The target was pyridoxamine 5-phosphate oxidase from Actinomycetes, possibly a single domain of it: MALTLQERQEFLAQPHIGALAVAVGSDRAPLNVPIWYQYSPGGELWVTTGAESRKVRALEGAGRFSLMVQTVEPRVRYVTAEGAVLRIEPATEAMLHEMAARYLPADKVEPYLKFAESLGPQVAVFMRPEQWLSADMGAA

The starting binder was a nanobody (VHH), numbered here sequentially along its chain: QVQLQESGGGLVQAGGSLRLSCVASGRSVSDDFMVWFRQAPGKERKFVAAILGTTPAYAESVKGRFTISRDNAKNTVHLQMNSLKPEDTAVYYCHSYNLLSLEDYWGKGTQVTVSS

In silico complex, binder last:
Amino acid sequence: MALTLQERQEFLAQPHIGALAVAVGSDRAPLNVPIWYQYSPGGELWVTTGAESRKVRALEGAGRFSLMVQTVEPRVRYVTAEGAVLRIEPATEAMLHEMAARYLPADKVEPYLKFAESLGPQVAVFMRPEQWLSADMGAA
Amino acid sequence: QVQLQESGGGLVQAGGSLRLSCVASGRSVSDDFMVWFRQAPGKERKFVAAILGTTPAYAESVKGRFTISRDNAKNTVHLQMNSLKPEDTAVYYCHSYNLLSLEDYWGKGTQVTVSS
Repeated sequence: MALTLQERQEFLAQPHIGALAVAVGSDRAPLNVPIWYQYSPGGELWVTTGAESRKVRALEGAGRFSLMVQTVEPRVRYVTAEGAVLRIEPATEAMLHEMAARYLPADKVEPYLKFAESLGPQVAVFMRPEQWLSADMGAA
Repeated sequence: QVQLQESGGGLVQAGGSLRLSCVASGRSVSDDFMVWFRQAPGKERKFVAAILGTTPAYAESVKGRFTISRDNAKNTVHLQMNSLKPEDTAVYYCHSYNLLSLEDYWGKGTQVTVSS
């Protein structure tokens, strides 16, 4: 069964591992990689990645991406959100902290952020979901 | 399941060196965020060194003295500890964390004691 808009937004707001998909050219399959993301219901979705990454080059070229999240327990469910890239900005320390705290236990955040200082410049890529695809396929 | 086993701890004089090893079993940890923590008696557990891929990070208190490395062929992470100080006395724990599955595992720890 399809999810309601509120159910899609609430599911996407939970820290699932996203599958990022972005077009990379007419003769290549899309770039499709796992990624951490942040989202609040009704708001923008954003991801962080290296400023010089393949992901950023693809996002700049395509101007759009989709992100799918799923569970297999306790219910088999997925949500995909798609939209235009709104902006690409330097990632702030606060944004990197927020992302780490979303996915990591509290005692792992400091070592991760210290590691992240070694990765070179990071950017945040923003999208407001325009198109949705979803299904709840029942209990696992 | 991942199991982590630390080794290489012991008693050493200040200024000396030790090499800790953390051997993982159950699956490869080559893609995991590997972290060394330490905990002195009566204190909070603190981050020492971390590695993801080939990129290390260090707590300020150990930078320049400690080196983290990994040997993926042996599913092992090492901590080379040089210029040891009495303040480095602690139980050292290896921790693995997979950034995609969000699963974590702790080793049982190895005691390092640095005497004056």

The site centred on a helical stretch of the target bearing Lys108, Glu110, Pro111, Tyr112, Lys114 and Phe115. The nanobody covered this face with CDR1, CDR2 and part of its framework, while CDR3 also reached the target's Ile17, Pro34, Trp36 and residues 103 to 105. All structures and binding effects described here were inferred by computation, not observed in experiments. Each round tested a substitution against the baseline, the best design up to that point.

Round 1 made p.Tyr58Ala in CDR2, and predicted affinity was essentially unchanged. The tyrosine had only grazed the target's Lys114, and alanine did the same, suggesting that the ring contributed little to the interface.

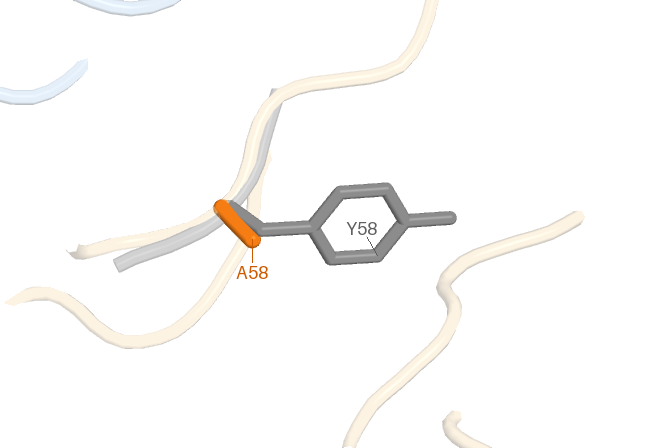
Close-up of p.Tyr58Ala, with the old side chain gray and the new one orange; target residues, blue in other close-ups, are too distant to be drawn. The close-ups each come from a single predicted structure, whose polar contacts are dashed; a bond that most other predictions lack is treated as absent in the text.

In round 2, p.Tyr58Met left the design about as likely to bind, by the model. Methionine is flexible and hydrophobic, but it too remained at the fringe of the target's Lys114.

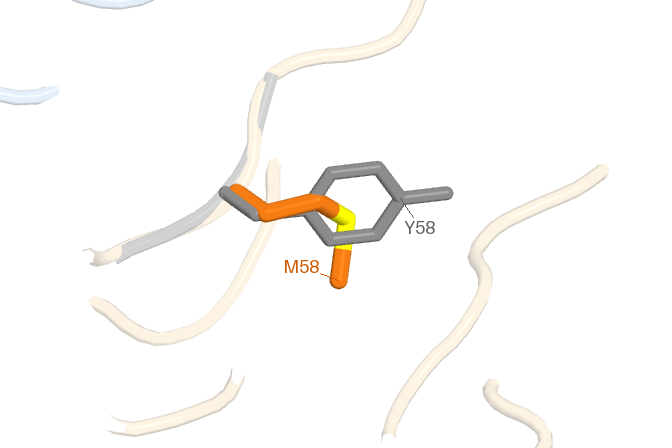
Close-up of p.Tyr58Met, with no target residue near enough to be drawn.

Round 3 introduced p.His95Tyr in CDR3, which was predicted to weaken binding. Both rings lay against the target's Lys108. Elsewhere, the binder's Leu99 gained contact with the target's Tyr112, while its Phe47 lost Glu110. The larger ring may have nudged the nanobody into a less favorable seat.

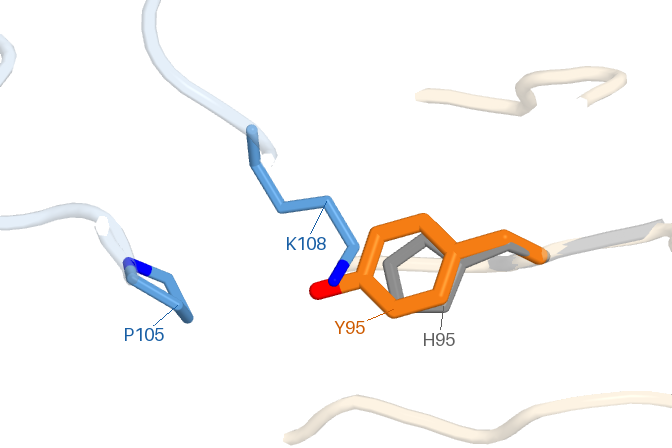
Close-up of p.His95Tyr with target residues Pro105 and Lys108.

With p.Val35Ile in CDR1, in round 4, predicted affinity increased. Isoleucine rested on the target's Pro111 as valine had, and its extra carbon plausibly filled the space beside that nonpolar ring more fully. CDR3 contacts changed too: Tyr97 gained the target's Lys108 but lost its hydrogen bond to the Tyr103 backbone, Leu99 lost its backbone hydrogen bond to Trp36, and Leu102 left Ile17. Despite these losses, this design became the baseline.

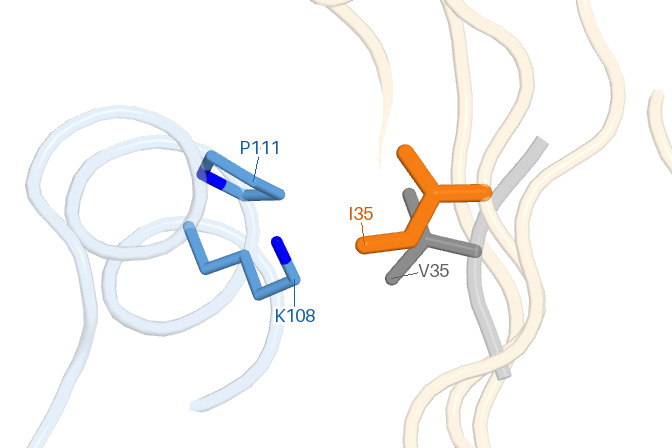
Close-up of p.Val35Ile with target residues Lys108 and Pro111.

Round 5 tested p.His95Leu, with no appreciable change in predicted affinity. In the baseline, histidine both touched the target's Lys108 and hydrogen-bonded to it; leucine kept only the nonpolar contact. Meanwhile, the binder's Tyr97 regained its bond to the target's Tyr103 backbone, and its Asp104 met Lys108, perhaps compensating. Histidine was retained.

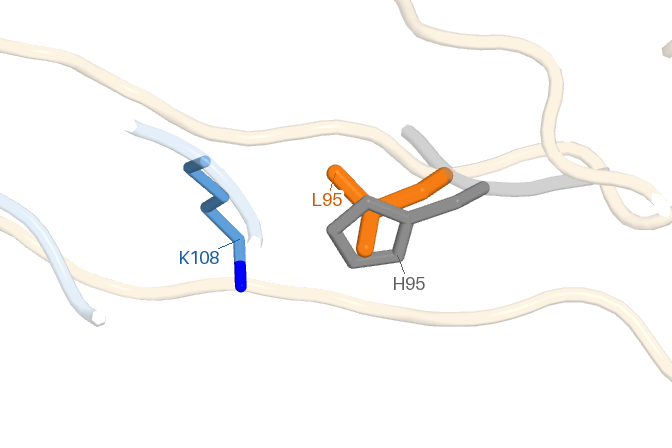
Close-up of p.His95Leu with target residue Lys108.

The substitution in round 6, p.Thr55Glu in CDR2, was predicted to leave binding about the same. Both side chains leaned on the target's Phe115. Glutamate can offer its methylene groups to such a ring, but its charge found no new partner, and threonine stayed.

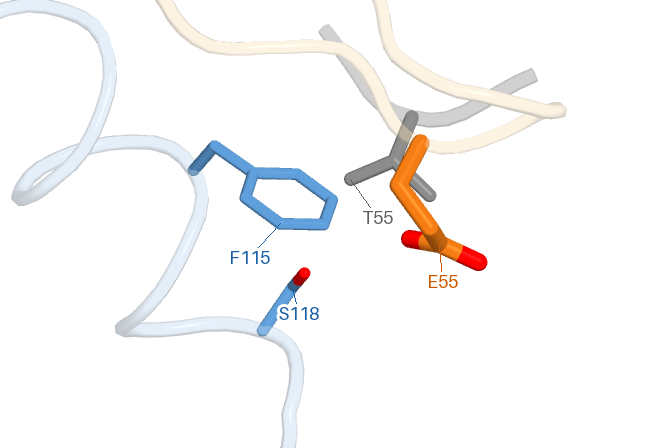
Close-up of p.Thr55Glu with target residues Phe115 and Ser118.

In round 7, p.Tyr97Leu in CDR3 was predicted to strengthen binding greatly. Tyrosine had touched the target's Leu104, Pro105 and Lys108, whereas leucine touched only Lys108. However, the binder's framework Phe37 now reached Lys108 as well, and its Leu99 recovered the backbone hydrogen bond to Trp36 and gained contact with Tyr112. The smaller side chain apparently let its neighbors settle closer, showing how a residue can give up contacts to the benefit of the whole interface. The new baseline carried both Ile35 and Leu97.

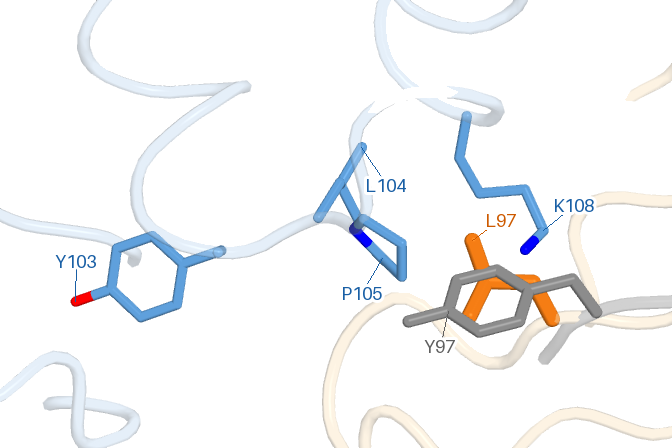
Close-up of p.Tyr97Leu with target residues Tyr103, Leu104, Pro105 and Lys108.

Round 8 applied p.Thr55Glu to this baseline, and predicted affinity held steady. Glutamate again simply took over threonine's contact with the target's Phe115, so the change in CDR3 had evidently created no use for it.

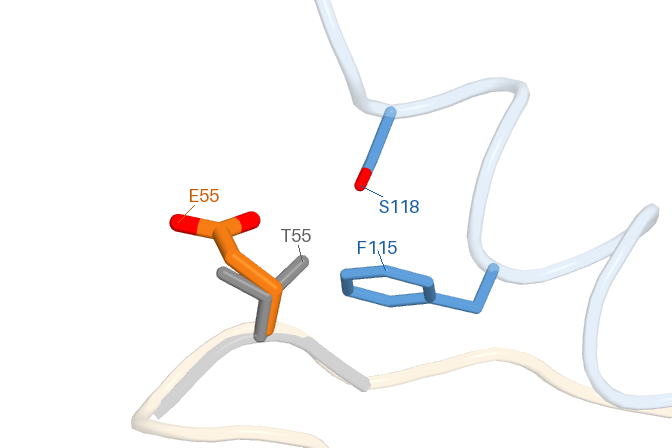
Close-up of p.Thr55Glu in the Leu97 background, with target residues Phe115 and Ser118.

After p.Phe33Asn in CDR1, in round 9, the design was far less likely to bind, by the model. Phenylalanine had spanned the target's Pro111, Tyr112 and Phe115, a hydrophobic patch that a small polar amide would be expected to cover poorly. The variant could not be placed reliably on the target, so its contacts could not be assessed.

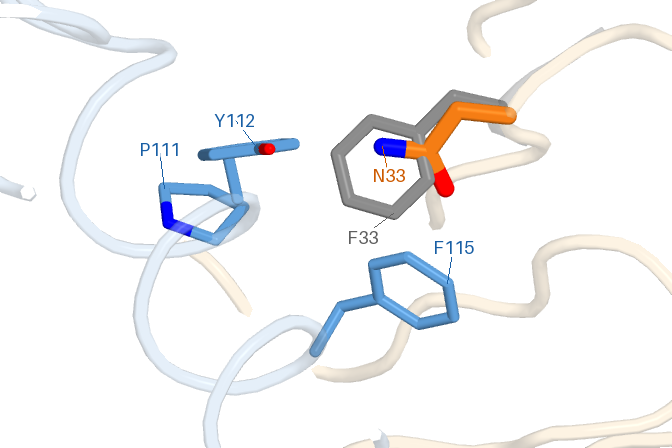
Close-up of p.Phe33Asn with target residues Pro111, Tyr112 and Phe115.

Round 10 tried p.Phe33His, and predicted affinity decreased sharply. The smaller, more polar ring kept the target's Pro111 and Tyr112 but missed Phe115, and the binder's Phe37 lost Lys108. Aromatic character alone seemed insufficient.

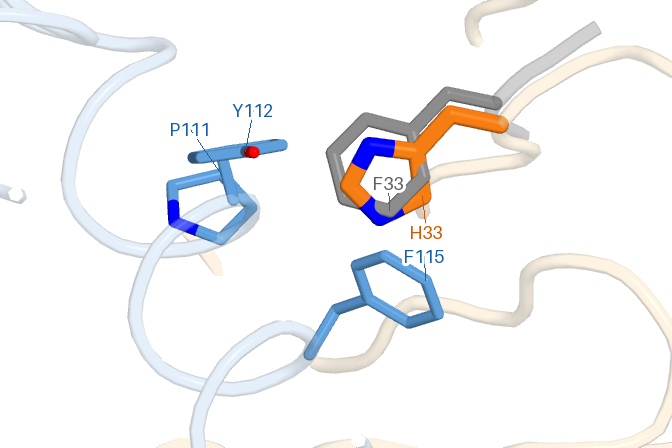
Close-up of p.Phe33His with target residues Pro111, Tyr112 and Phe115.

In round 11, p.Phe33Trp was predicted to weaken binding severely. Tryptophan also retained the target's Pro111 and Tyr112 without Phe115. In addition, the binder's Ile35 came away from Pro111, Phe37 from Lys108, and Phe47 from Glu110. The bulky indole probably held the surrounding surfaces apart.

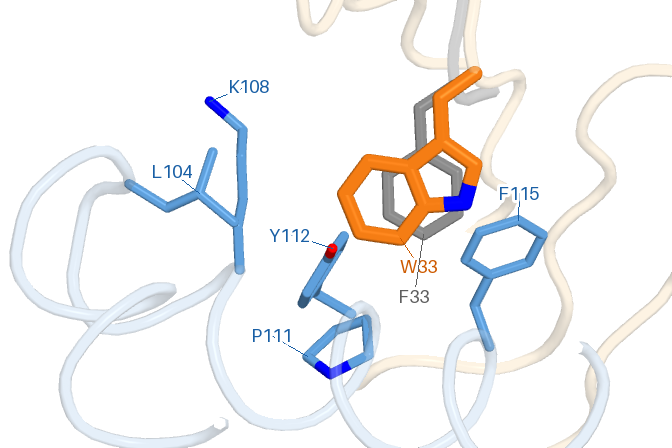
Close-up of p.Phe33Trp with target residues Leu104, Lys108, Pro111, Tyr112 and Phe115.

Round 12 brought p.Leu52Trp in CDR2, making the nanobody less likely to bind, by the model. Leucine and tryptophan both sat against the target's Phe115, and no other contact changed. The contacts therefore did not explain the result, although the larger ring may have fitted awkwardly.

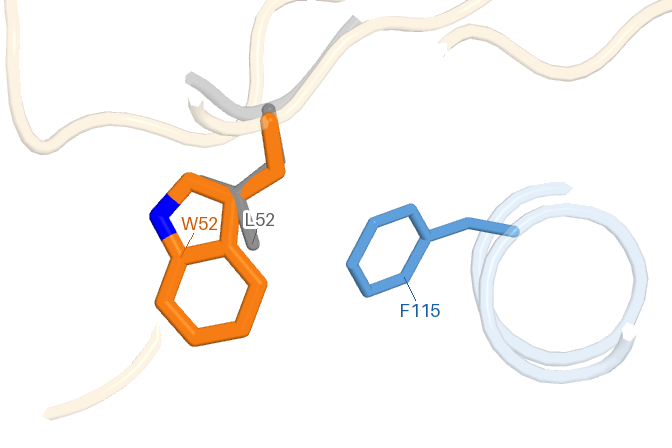
Close-up of p.Leu52Trp with target residue Phe115.

For p.Ile35Gln, in round 13, predicted affinity decreased steeply. Glutamine only brushed the target's Pro111, where isoleucine had been well seated. The binder's Phe33 also lost Pro111, Phe47 lost Glu110, and His95 lost its hydrogen bond to Lys108, while its Lys63 approached the target's similarly charged Lys114. Together with the valine comparison, this suggested that position 35 needed enough nonpolar bulk to support the surrounding contacts.

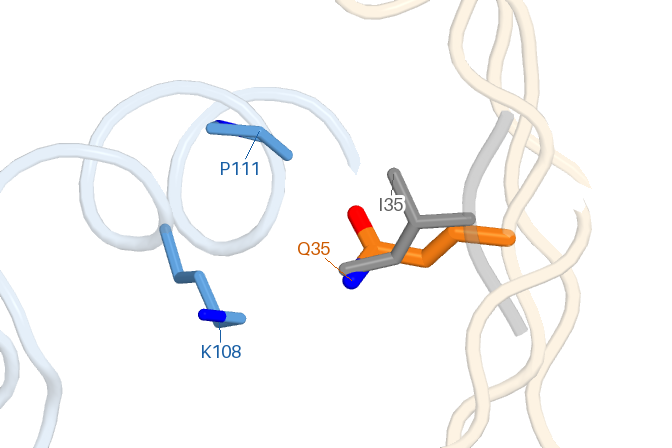
Close-up of p.Ile35Gln with target residues Lys108 and Pro111.

Round 14 examined p.Tyr58Glu, which had little effect on predicted affinity. A negative charge might have attracted the target's Lys114, but glutamate merely skimmed it and formed no salt bridge. As with alanine and methionine, the position appeared too peripheral to matter.

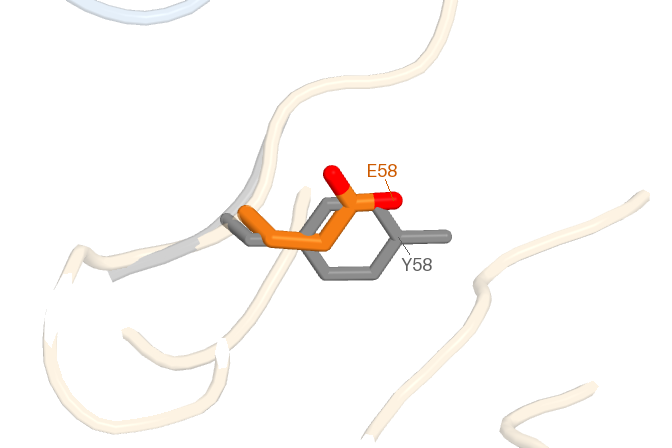
Close-up of p.Tyr58Glu, with no target residue near enough to be drawn.

In round 15, p.Phe33Ile left the design much less likely to bind, by the model. Isoleucine kept the target's Phe115 but lost Pro111 and Tyr112. The binder's Phe37 also left Lys108, and the salt bridge from its Glu60 to Lys114 broke. Considering all the replacements at this position, the patch seemed to require phenylalanine's particular size and flat shape as well as its hydrophobicity.

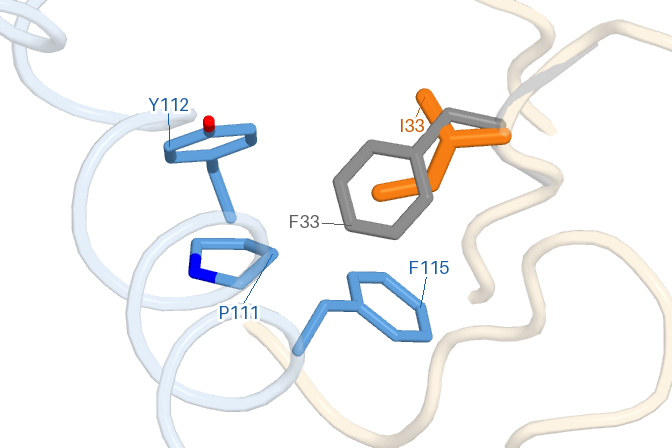
Close-up of p.Phe33Ile with target residues Pro111, Tyr112 and Phe115.

Round 16 made p.Leu99Ile in CDR3, and predicted affinity decreased. Isoleucine preserved both the backbone hydrogen bond and the nonpolar contact with the target's Trp36, but no longer touched Tyr112. Branching closer to the backbone probably denied it leucine's reach.

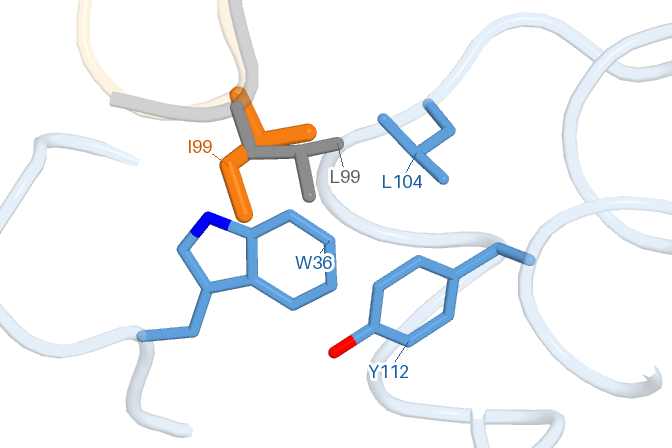
Close-up of p.Leu99Ile with target residues Trp36, Leu104 and Tyr112.

The best design overall thus carried p.Val35Ile and p.Tyr97Leu. It had a confidently modelled interface and was predicted to bind far more strongly than the starting nanobody. Its sequence was: QVQLQESGGGLVQAGGSLRLSCVASGRSVSDDFMIWFRQAPGKERKFVAAILGTTPAYAESVKGRFTISRDNAKNTVHLQMNSLKPEDTAVYYCHSLNLLSLEDYWGKGTQVTVSS

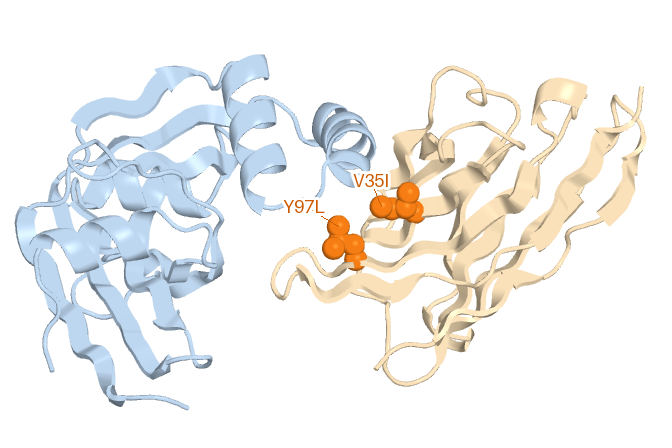
The final complex, with the target pale blue, the binder pale orange and the substituted side chains Ile35 and Leu97 as orange spheres.

For this target, the predictions favored closely fitted hydrophobic side chains: Phe33 across the target's Pro111, Tyr112 and Phe115, Ile35 on Pro111, and Leu52 on Phe115. In CDR3, they favored the compact Leu97 beside the target's Lys108, and Leu99 spanning Trp36 and Tyr112. The target's lysines had partners of both kinds. Lys108 met the binder's Phe37, a hydrogen bond from His95 and a salt bridge from Asp104, while Lys114 met Phe47, Ala57 and a salt bridge from Glu60, although the need for those salt bridges was not tested directly.

Binder position 58 tolerated every residue tried, position 55 accepted glutamate, and position 95 accepted leucine, all without predicted gain. The predictions argued against replacing Phe33, placing polar glutamine at 35 or isoleucine at 99, and using large aromatic rings at 52, 95 or 97.